Designing a nanobody against an Aliiroseovarius Hpt domain-containing protein

Target sequence: MESTDHTALNDAIISIQAKYLRSLDQHLEHFSNLLTCIDTDQEAAHAIVKIKERAHRIYGLAGTIGLEQLGENAKQVEITAAKLDQATTKSRAQSEELASLVEGLLDYIKDLQHSYLGPSDLLP

Starting nanobody sequence: QVQLVESGGGSVQAGGSLRLSCAASGSISSFRIIGWYRQAPGKQRELVAAIFSSGYIYYADFVKGRFTISRDNAKNTVYLQMNSLKPEDTAVYYCKAQRPATNGRGLYEHYWGQGTQVTVSS

Predicted structure:
Amino acid sequence: MESTDHTALNDAIISIQAKYLRSLDQHLEHFSNLLTCIDTDQEAAHAIVKIKERAHRIYGLAGTIGLEQLGENAKQVEITAAKLDQATTKSRAQSEELASLVEGLLDYIKDLQHSYLGPSDLLP
Amino acid sequence: QVQLVESGGGSVQAGGSLRLSCAASGSISSFRIIGWYRQAPGKQRELVAAIFSSGYIYYADFVKGRFTISRDNAKNTVYLQMNSLKPEDTAVYYCKAQRPATNGRGLYEHYWGQGTQVTVSS
């Protein structure tokens, strides 16, 4: 009885996590567009704000559904984006740090999706 | 400083294949993102596919599994294999490379190639 209850609860948690991870495809798309379409200082400033906002949304939910490391990675993106958004002149180090964190977040999401979702749910 | 040269464009009938190449004058390992863009007459330039230094790959929805981006670090070249080509794929295709900005302007420095024409006839 108790082991069956634990198994059913674990299955439900995994199902919720998988559904959430599938919903992150939209964030993957938008982050990729924001990183690949930045050509001007104005576009970069807009992209930094959007990166901050999307990372905040991921941070706000990931921990509550047991994806703690995802939440922490998103928090670091948000914090770093906020600092860069506030900077009058963006240094190479700040730009490199944010870019690295966003790219790392994208990779981590794909790794989680691969771990939690079946091969038929993954695209090339 | 860095030059990107696209090649492999041309004319092909619908359903055909082409392989585009983007050769860099320097090491492609210095770039965080390398991507292919296209621009059809009268349309805005749009992202087709991008490969990140981490190995993450992004494809636009209109690709629908027809195109594959890859890189060969030894040859300093990025490829776009285009299969099942449609007339709607007719455009000038551009290679773009990005690395973190060095002068406090934006996130990335951007380098564009000159473009290669792809024409798909029905």

The site is largely helical, spanning target Leu28 to Ala44 and Leu84 to Lys110, with loops at Ile38–Asp39 and Thr89–Ser91. All structures and binding effects here come from computer prediction rather than laboratory testing. Numbering is sequential along each chain, not by an antibody scheme. Mutations are always in the binder, and the starting design is the first running best.

1. Q: Binder Ser54 hydrogen-bonds to target Asp107, Lys96 to Thr36 and Gln98 to Leu35. Lys96 also pairs with target Asp39, and Thr102 touches Arg92. Do S54K, K96W, Q98M and T102W together compromise predicted binding?

A: Yes, it weakens. Lys54 reaches target Ser100 and Glu103, Trp96 and Met98 rest against Thr36, and Trp102 only grazes Arg92. The lost polar bonds at 96 and 98 may be responsible, but no mutation is isolated.

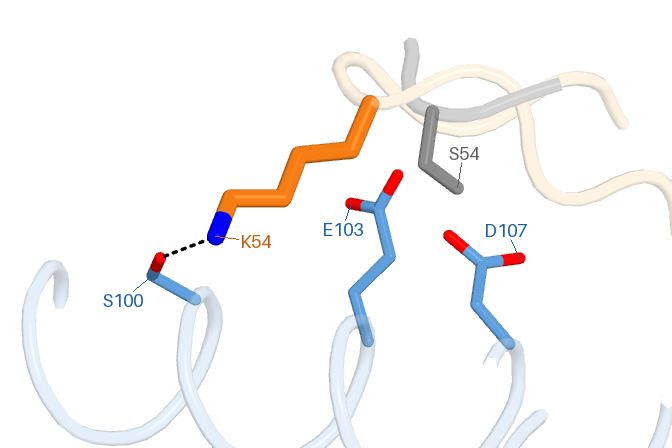
S54K beside target Ser100, Glu103 and Asp107, with the old side chain gray, the new one orange and the target blue. Dashes in these pictures mark polar contacts in a single prediction; the discussion ignores those that don't recur across predictions.

2. Q: In CDR2, Ser54 bonds to target Asp107, while Tyr59 has no lasting contact. Would S54N with Y59K be expected to mature affinity?

A: No, predicted affinity stays about flat. Asn54 bonds to the target's Glu103 backbone, apparently an even trade, and Lys59 makes no stable contact.

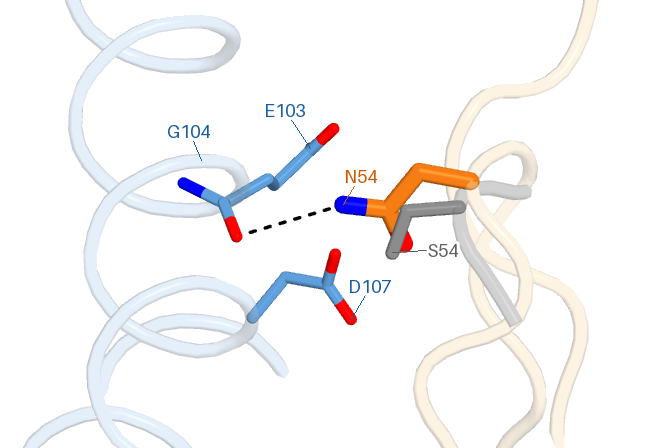
S54N with target Glu103, Gly104 and Asp107.

3. Q: Tyr56 bonds to target Ser32 and lies against Leu106 and Lys110. Gly104 bonds to target Lys90, Tyr108 covers Leu35 and Ala99, and Tyr59 is unengaged. Is the Y56R, Y59F, G104Y, Y108Q mutant predicted to bind more tightly than the running best?

A: No, far more weakly, with no reliable placement on the target. Replacing two contacting aromatic rings with polar side chains plausibly contributes.

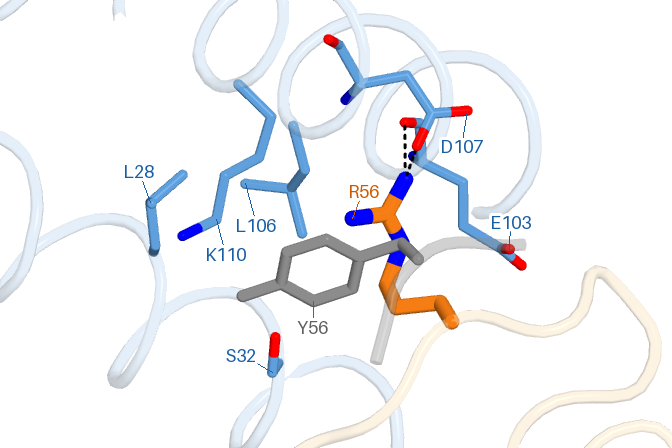
Y56R with target Leu28, Ser32, Glu103, Leu106, Asp107 and Lys110.

4. Q: Arg32 in CDR1 touches target Ser100 and forms a salt bridge with Glu103. What is the predicted consequence of R32L?

A: Greatly reduced binding, with no dependable complex. Leucine cannot pair with an acid, so this particular design seems to rely on the bridge.

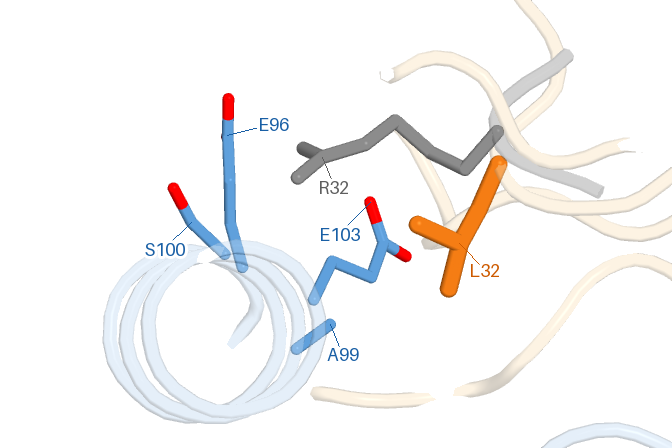
R32L laid onto the earlier pose, with target Glu96, Ala99, Ser100 and Glu103.

5. Q: Arg105 in CDR3 only brushes target Asp41 and Lys90. Is the R105G mutant modelled as a tighter binder?

A: No, it binds about as tightly. Gly105 still skims target Asp41, and the arginine apparently contributed little.

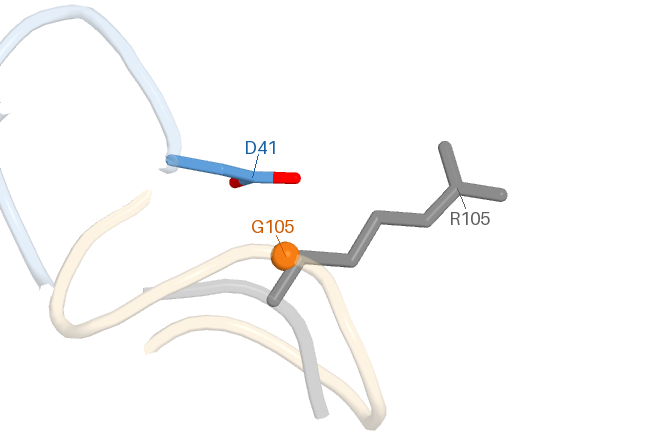
R105G beside target Asp41.

6. Q: Ile33 sits against target Leu35 and Thr36, Tyr56 against Leu106 and Lys110, and Tyr108 against Leu35 and Ala99, while Lys96 pairs with Asp39. Do I33N, Y56H, K96I and Y108R compromise predicted binding?

A: Yes, severely, and the binder finds no convincing position. Nonpolar packing and a charge pair are disturbed together, so the blame cannot be assigned.

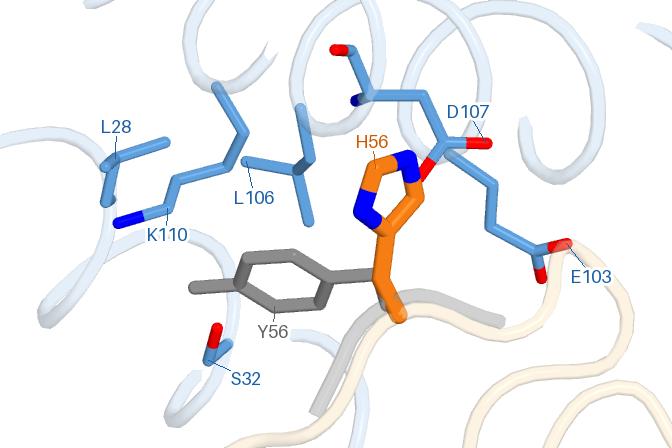
Y56H laid onto the earlier pose, with target Leu28, Ser32, Glu103, Leu106, Asp107 and Lys110.

7. Q: Gly104 makes a backbone-to-backbone hydrogen bond with target Lys90, and Arg105 grazes Asp41 and Lys90. Would G104R with R105Y be expected to mature affinity?

A: No, predicted affinity erodes. Arg104 leans on target Thr89 and Tyr105 on Asp41, but the backbone bond disappears. Glycine may permit a loop shape that larger residues resist.

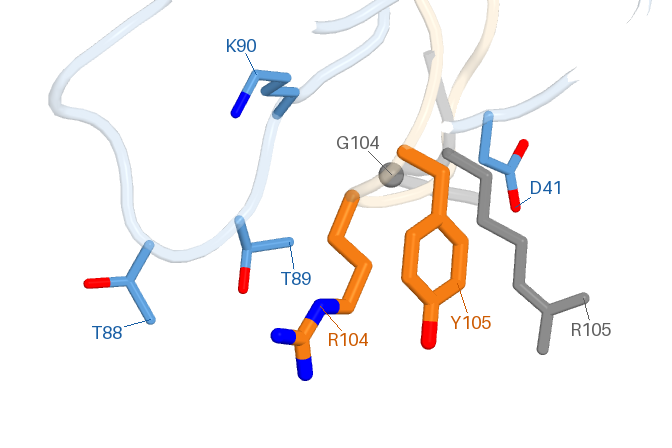
G104R and R105Y, with the old binder laid onto the new pose, beside target Asp41, Thr88, Thr89 and Lys90.

8. Q: Tyr56 bonds to target Ser32 and rests on Leu106 and Lys110. Is the Y56F mutant predicted to bind more tightly than the running best?

A: No, more weakly. Phe56 keeps the packing and adds target Asp107, but loses the Ser32 bond, suggesting that the hydroxyl is useful here.

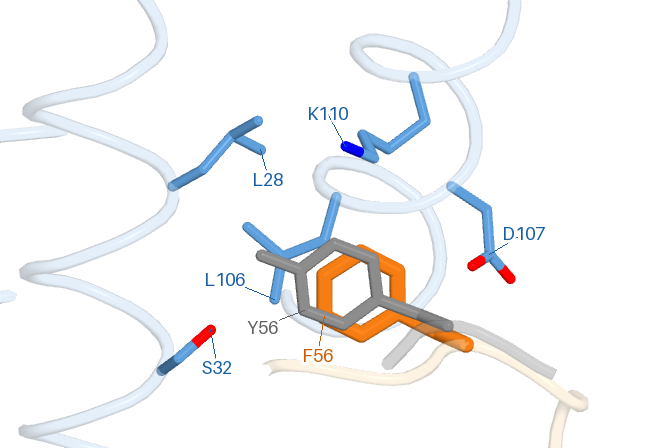
Y56F with target Leu28, Ser32, Leu106, Asp107 and Lys110.

9. Q: Arg32 pairs with target Glu103, and Tyr59 has no regular partner. What is the predicted consequence of R32Q with Y59F?

A: Sharply reduced binding, without a trustworthy placement. As with R32L, the lost charge is the likely cause: glutamine is polar but neutral.

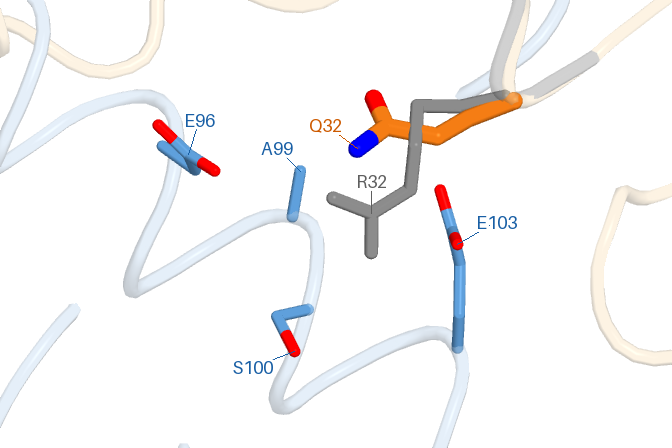
R32Q laid onto the earlier pose, with target Glu96, Ala99, Ser100 and Glu103.

10. Q: Asn103 and Arg105 graze target Lys90, Tyr108 covers Leu35 and Ala99, and Glu109 is unengaged. Is the N103D, R105G, Y108F, E109D mutant modelled as a tighter binder?

A: Yes, and it becomes the running best. Asp103 bonds to the target's Arg92 backbone, Phe108 keeps the ring's contacts, and Gly105 and Asp109 contribute little directly. Binder Arg32 gains a bridge to target Glu96, and Ser53 a bond to Glu103. These added bonds may explain the gain, though no single mutation can be credited.

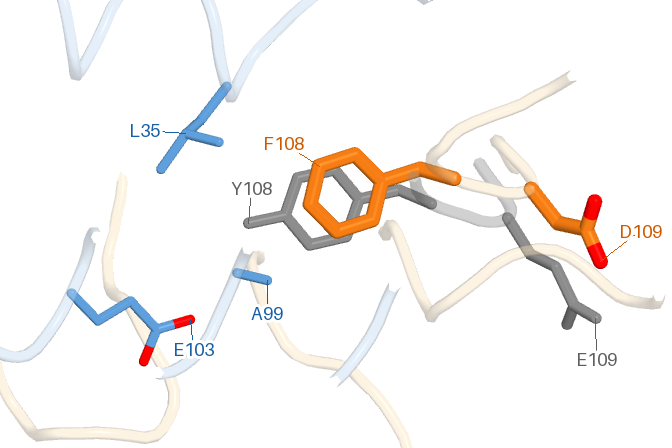
Y108F and E109D with target Leu35, Ala99 and Glu103.

11. Q: Ser54 now bonds to target Glu103 and Asp107. Does S54K alone compromise predicted binding?

A: No, it strengthens it, and is carried forward. Lys54 bonds to target Ser100 and lies along Glu103, while binder Gly55 gains a bond to Glu103 and His110 regains Ile38. A positive charge probably suits this acidic patch, hinting that mutant 1 suffered from its other mutations.

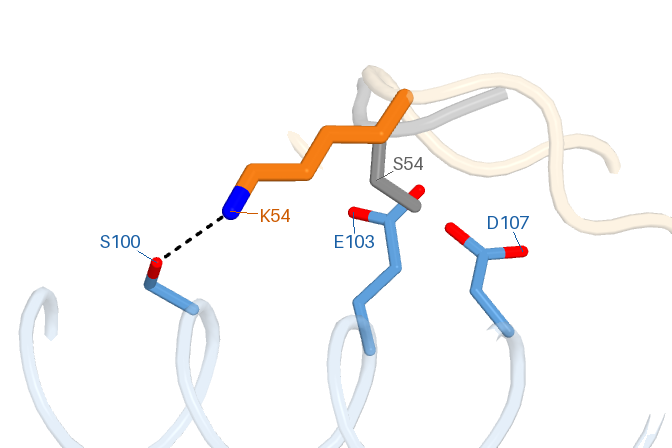
S54K with target Ser100, Glu103 and Asp107.

12. Q: Tyr58 touches target Glu29 and Ser32, Lys96 bonds to Thr36 and Asp39, Asp103 bonds to Arg92, and Gly105 skims Asp41 and Lys90. Would Y58Q, K96F, D103T and G105M be expected to mature affinity?

A: No, predicted affinity falls steeply. Gln58 bonds to target Ser32 and Asn33, but Phe96 merely touches Thr36, and Thr103 and Met105 hardly engage. Binder Tyr37 and Leu47 also release target Thr36. Losing the Asp39 bridge is a plausible contributor.

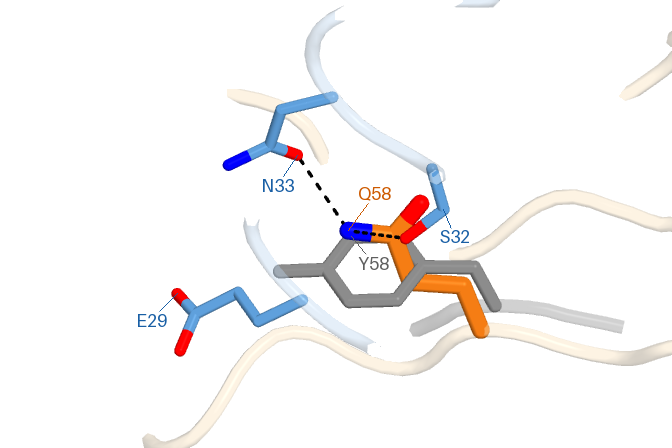
Y58Q with target Glu29, Ser32 and Asn33.

13. Q: Arg32 pairs with target Glu96 and Glu103, and Lys96 with Asp39. Tyr56 lies along target Glu103, Leu106, Asp107 and Lys110, and Asp103 bonds to Arg92. Is the R32T, Y56E, K96N, D103S mutant predicted to bind more tightly?

A: No, far more weakly, and no credible complex emerges. Removing two positive charges and adding an acid near target acids probably all hurt.

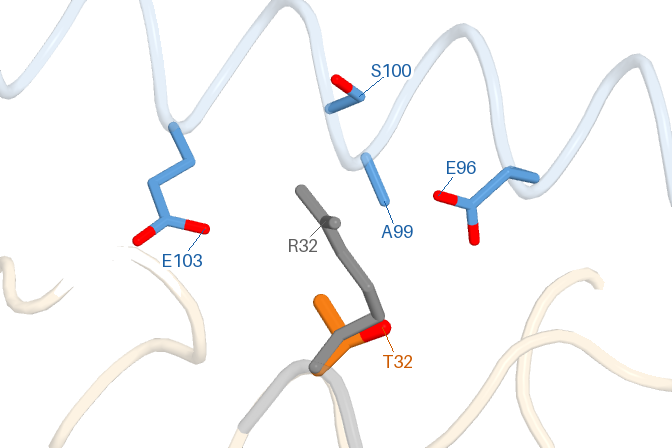
R32T laid onto the earlier pose, with target Glu96, Ala99, Ser100 and Glu103.

14. Q: Tyr58 rests on target Glu29 and Ser32, and Phe108 on Leu35 and Ala99. What is the predicted consequence of Y58W with F108I?

A: Reduced binding. Trp58 keeps the same partners, but Ile108 shifts to target Ile38, Asp41 and Ala44, and binder Gly104 loses its bond to Lys90. The ring at 108 may hold CDR3 in place.

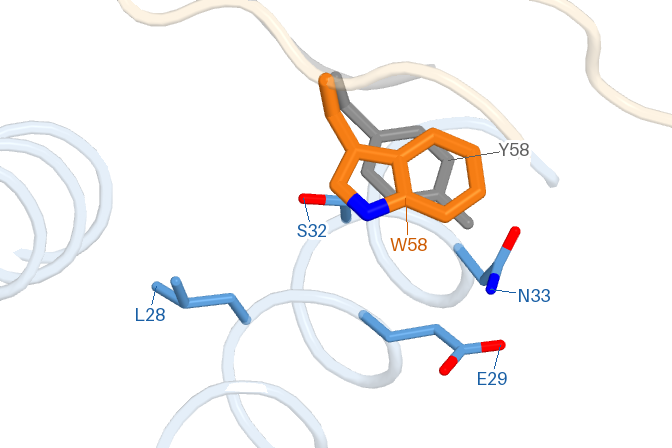
Y58W with target Leu28, Glu29, Ser32 and Asn33.

15. Q: Tyr58 touches target Glu29 and Ser32, while Thr102 just brushes Lys90 and Arg92. Is the Y58K, T102D mutant modelled as a tighter binder?

A: Yes, and it becomes the running best. Lys58 forms a salt bridge with target Glu29 and bonds to Ser32 and Asn33, while Asp102 pairs with Arg92. Both match an opposite charge, so either or both may help.

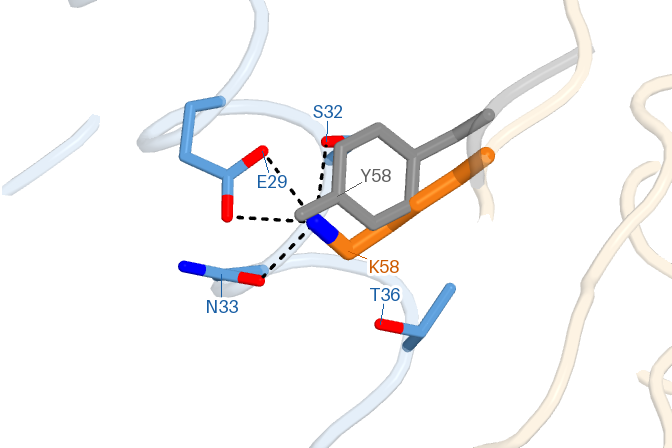
Y58K with target Glu29, Ser32, Asn33 and Thr36.

16. Q: Gly104 retains its backbone bond to target Lys90. Does G104W compromise predicted binding?

A: Yes, it weakens. Trp104 meets target Thr88 and Thr89, but the Lys90 bond goes, as do those from binder Asp103 to target Arg92 and from Gly106 to Asp41. Bulk here seems to distort the loop.

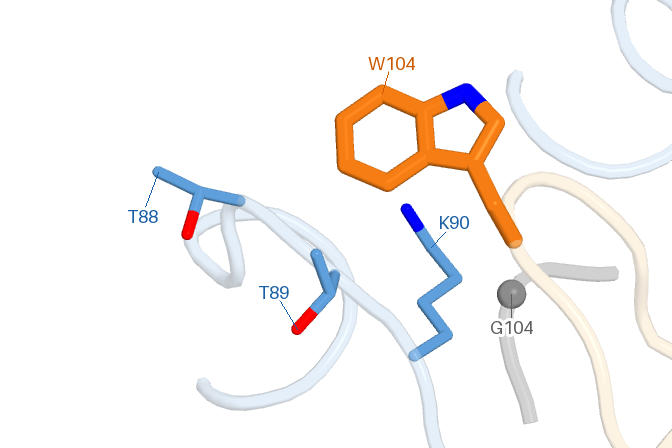
G104W with target Thr88, Thr89 and Lys90.

17. Q: Arg32 bridges target Glu96 and Glu103, while Arg99 has no persistent contact. Would R32L with R99L be expected to mature affinity?

A: No, predicted affinity stays about flat. Leu32 rests on target Glu96, Leu99 remains unengaged, and binder Gly55 and Tyr56 gain backbone bonds to Glu103. R32L was very costly earlier, so the contacts acquired since may compensate, although R99L could also matter.

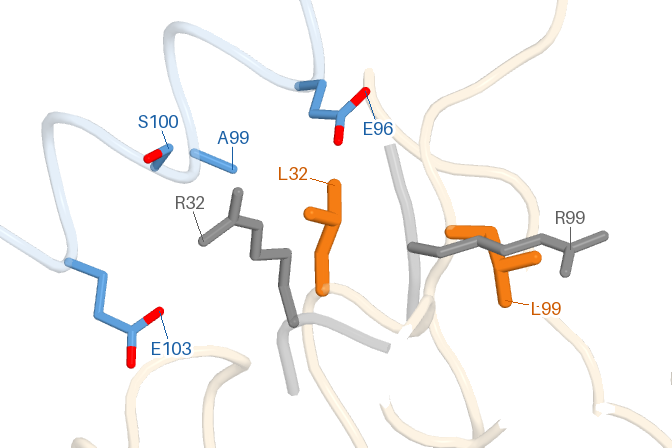
R32L and R99L with target Glu96, Ala99, Ser100 and Glu103.

18. Q: Arg32 and Lys54 engage target Glu103, Asp102 pairs with Arg92, and Phe52 contacts Ser32, Leu35, Thr36, Glu103 and Leu106. Is the R32S, F52Y, K54D, D102E mutant predicted to bind more tightly than the running best?

A: No, far more weakly, with no reliable placement. Asp54 may repel target Glu103 just as Arg32's charge is removed, and the added hydroxyl at 52 may crowd its surroundings.

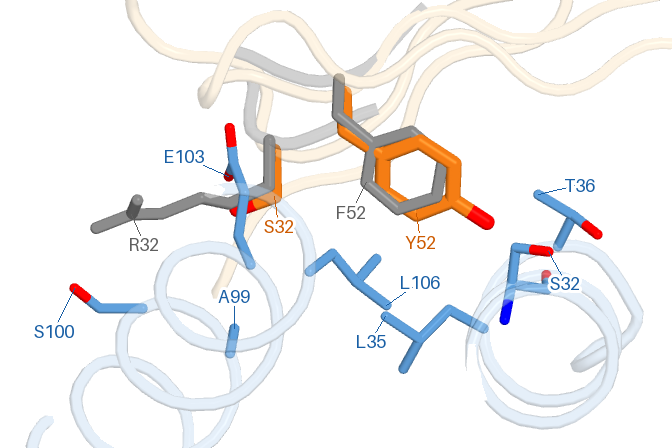
F52Y and R32S laid onto the earlier pose, with target Ser32, Leu35, Thr36, Ala99, Ser100, Glu103 and Leu106.

The best design overall is mutant 15, carrying S54K, Y58K, T102D, N103D, R105G, Y108F and E109D. It is predicted to bind far better than the start, with a confidently modelled interface.

Final sequence: QVQLVESGGGSVQAGGSLRLSCAASGSISSFRIIGWYRQAPGKQRELVAAIFSKGYIKYADFVKGRFTISRDNAKNTVYLQMNSLKPEDTAVYYCKAQRPADDGGGLFDHYWGQGTQVTVSS

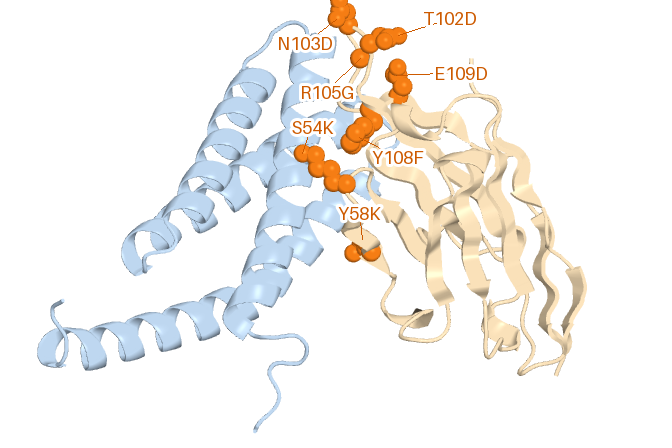
The final complex, with the target pale blue, the binder pale orange and side chains that differ from the start as orange spheres.

The predictions favor a nonpolar core surrounded by matched charges. Binder Ile33, Phe52 and Phe108 cover target Leu35, while Tyr56 and Leu107 rest on Leu106 and Leu98. Positive side chains suit the target's acids: binder Arg32 at Glu96 and Glu103, Lys54 at Glu103, Lys58 at Glu29, and Lys96 at Asp39. Acidic binder residues at 102 and 103 suit the region around target Arg92.

The predictions also favor keeping binder Gly104 and the hydroxyl of Tyr56, while positions 59 and 105 appear more forgiving. They argue against bulk at 104, giving up the ring at 108, acids facing target Glu103, and removing Lys96's charge, though only the first is tested alone. Losing Arg32 is tolerated only in the improved design, alongside R99L.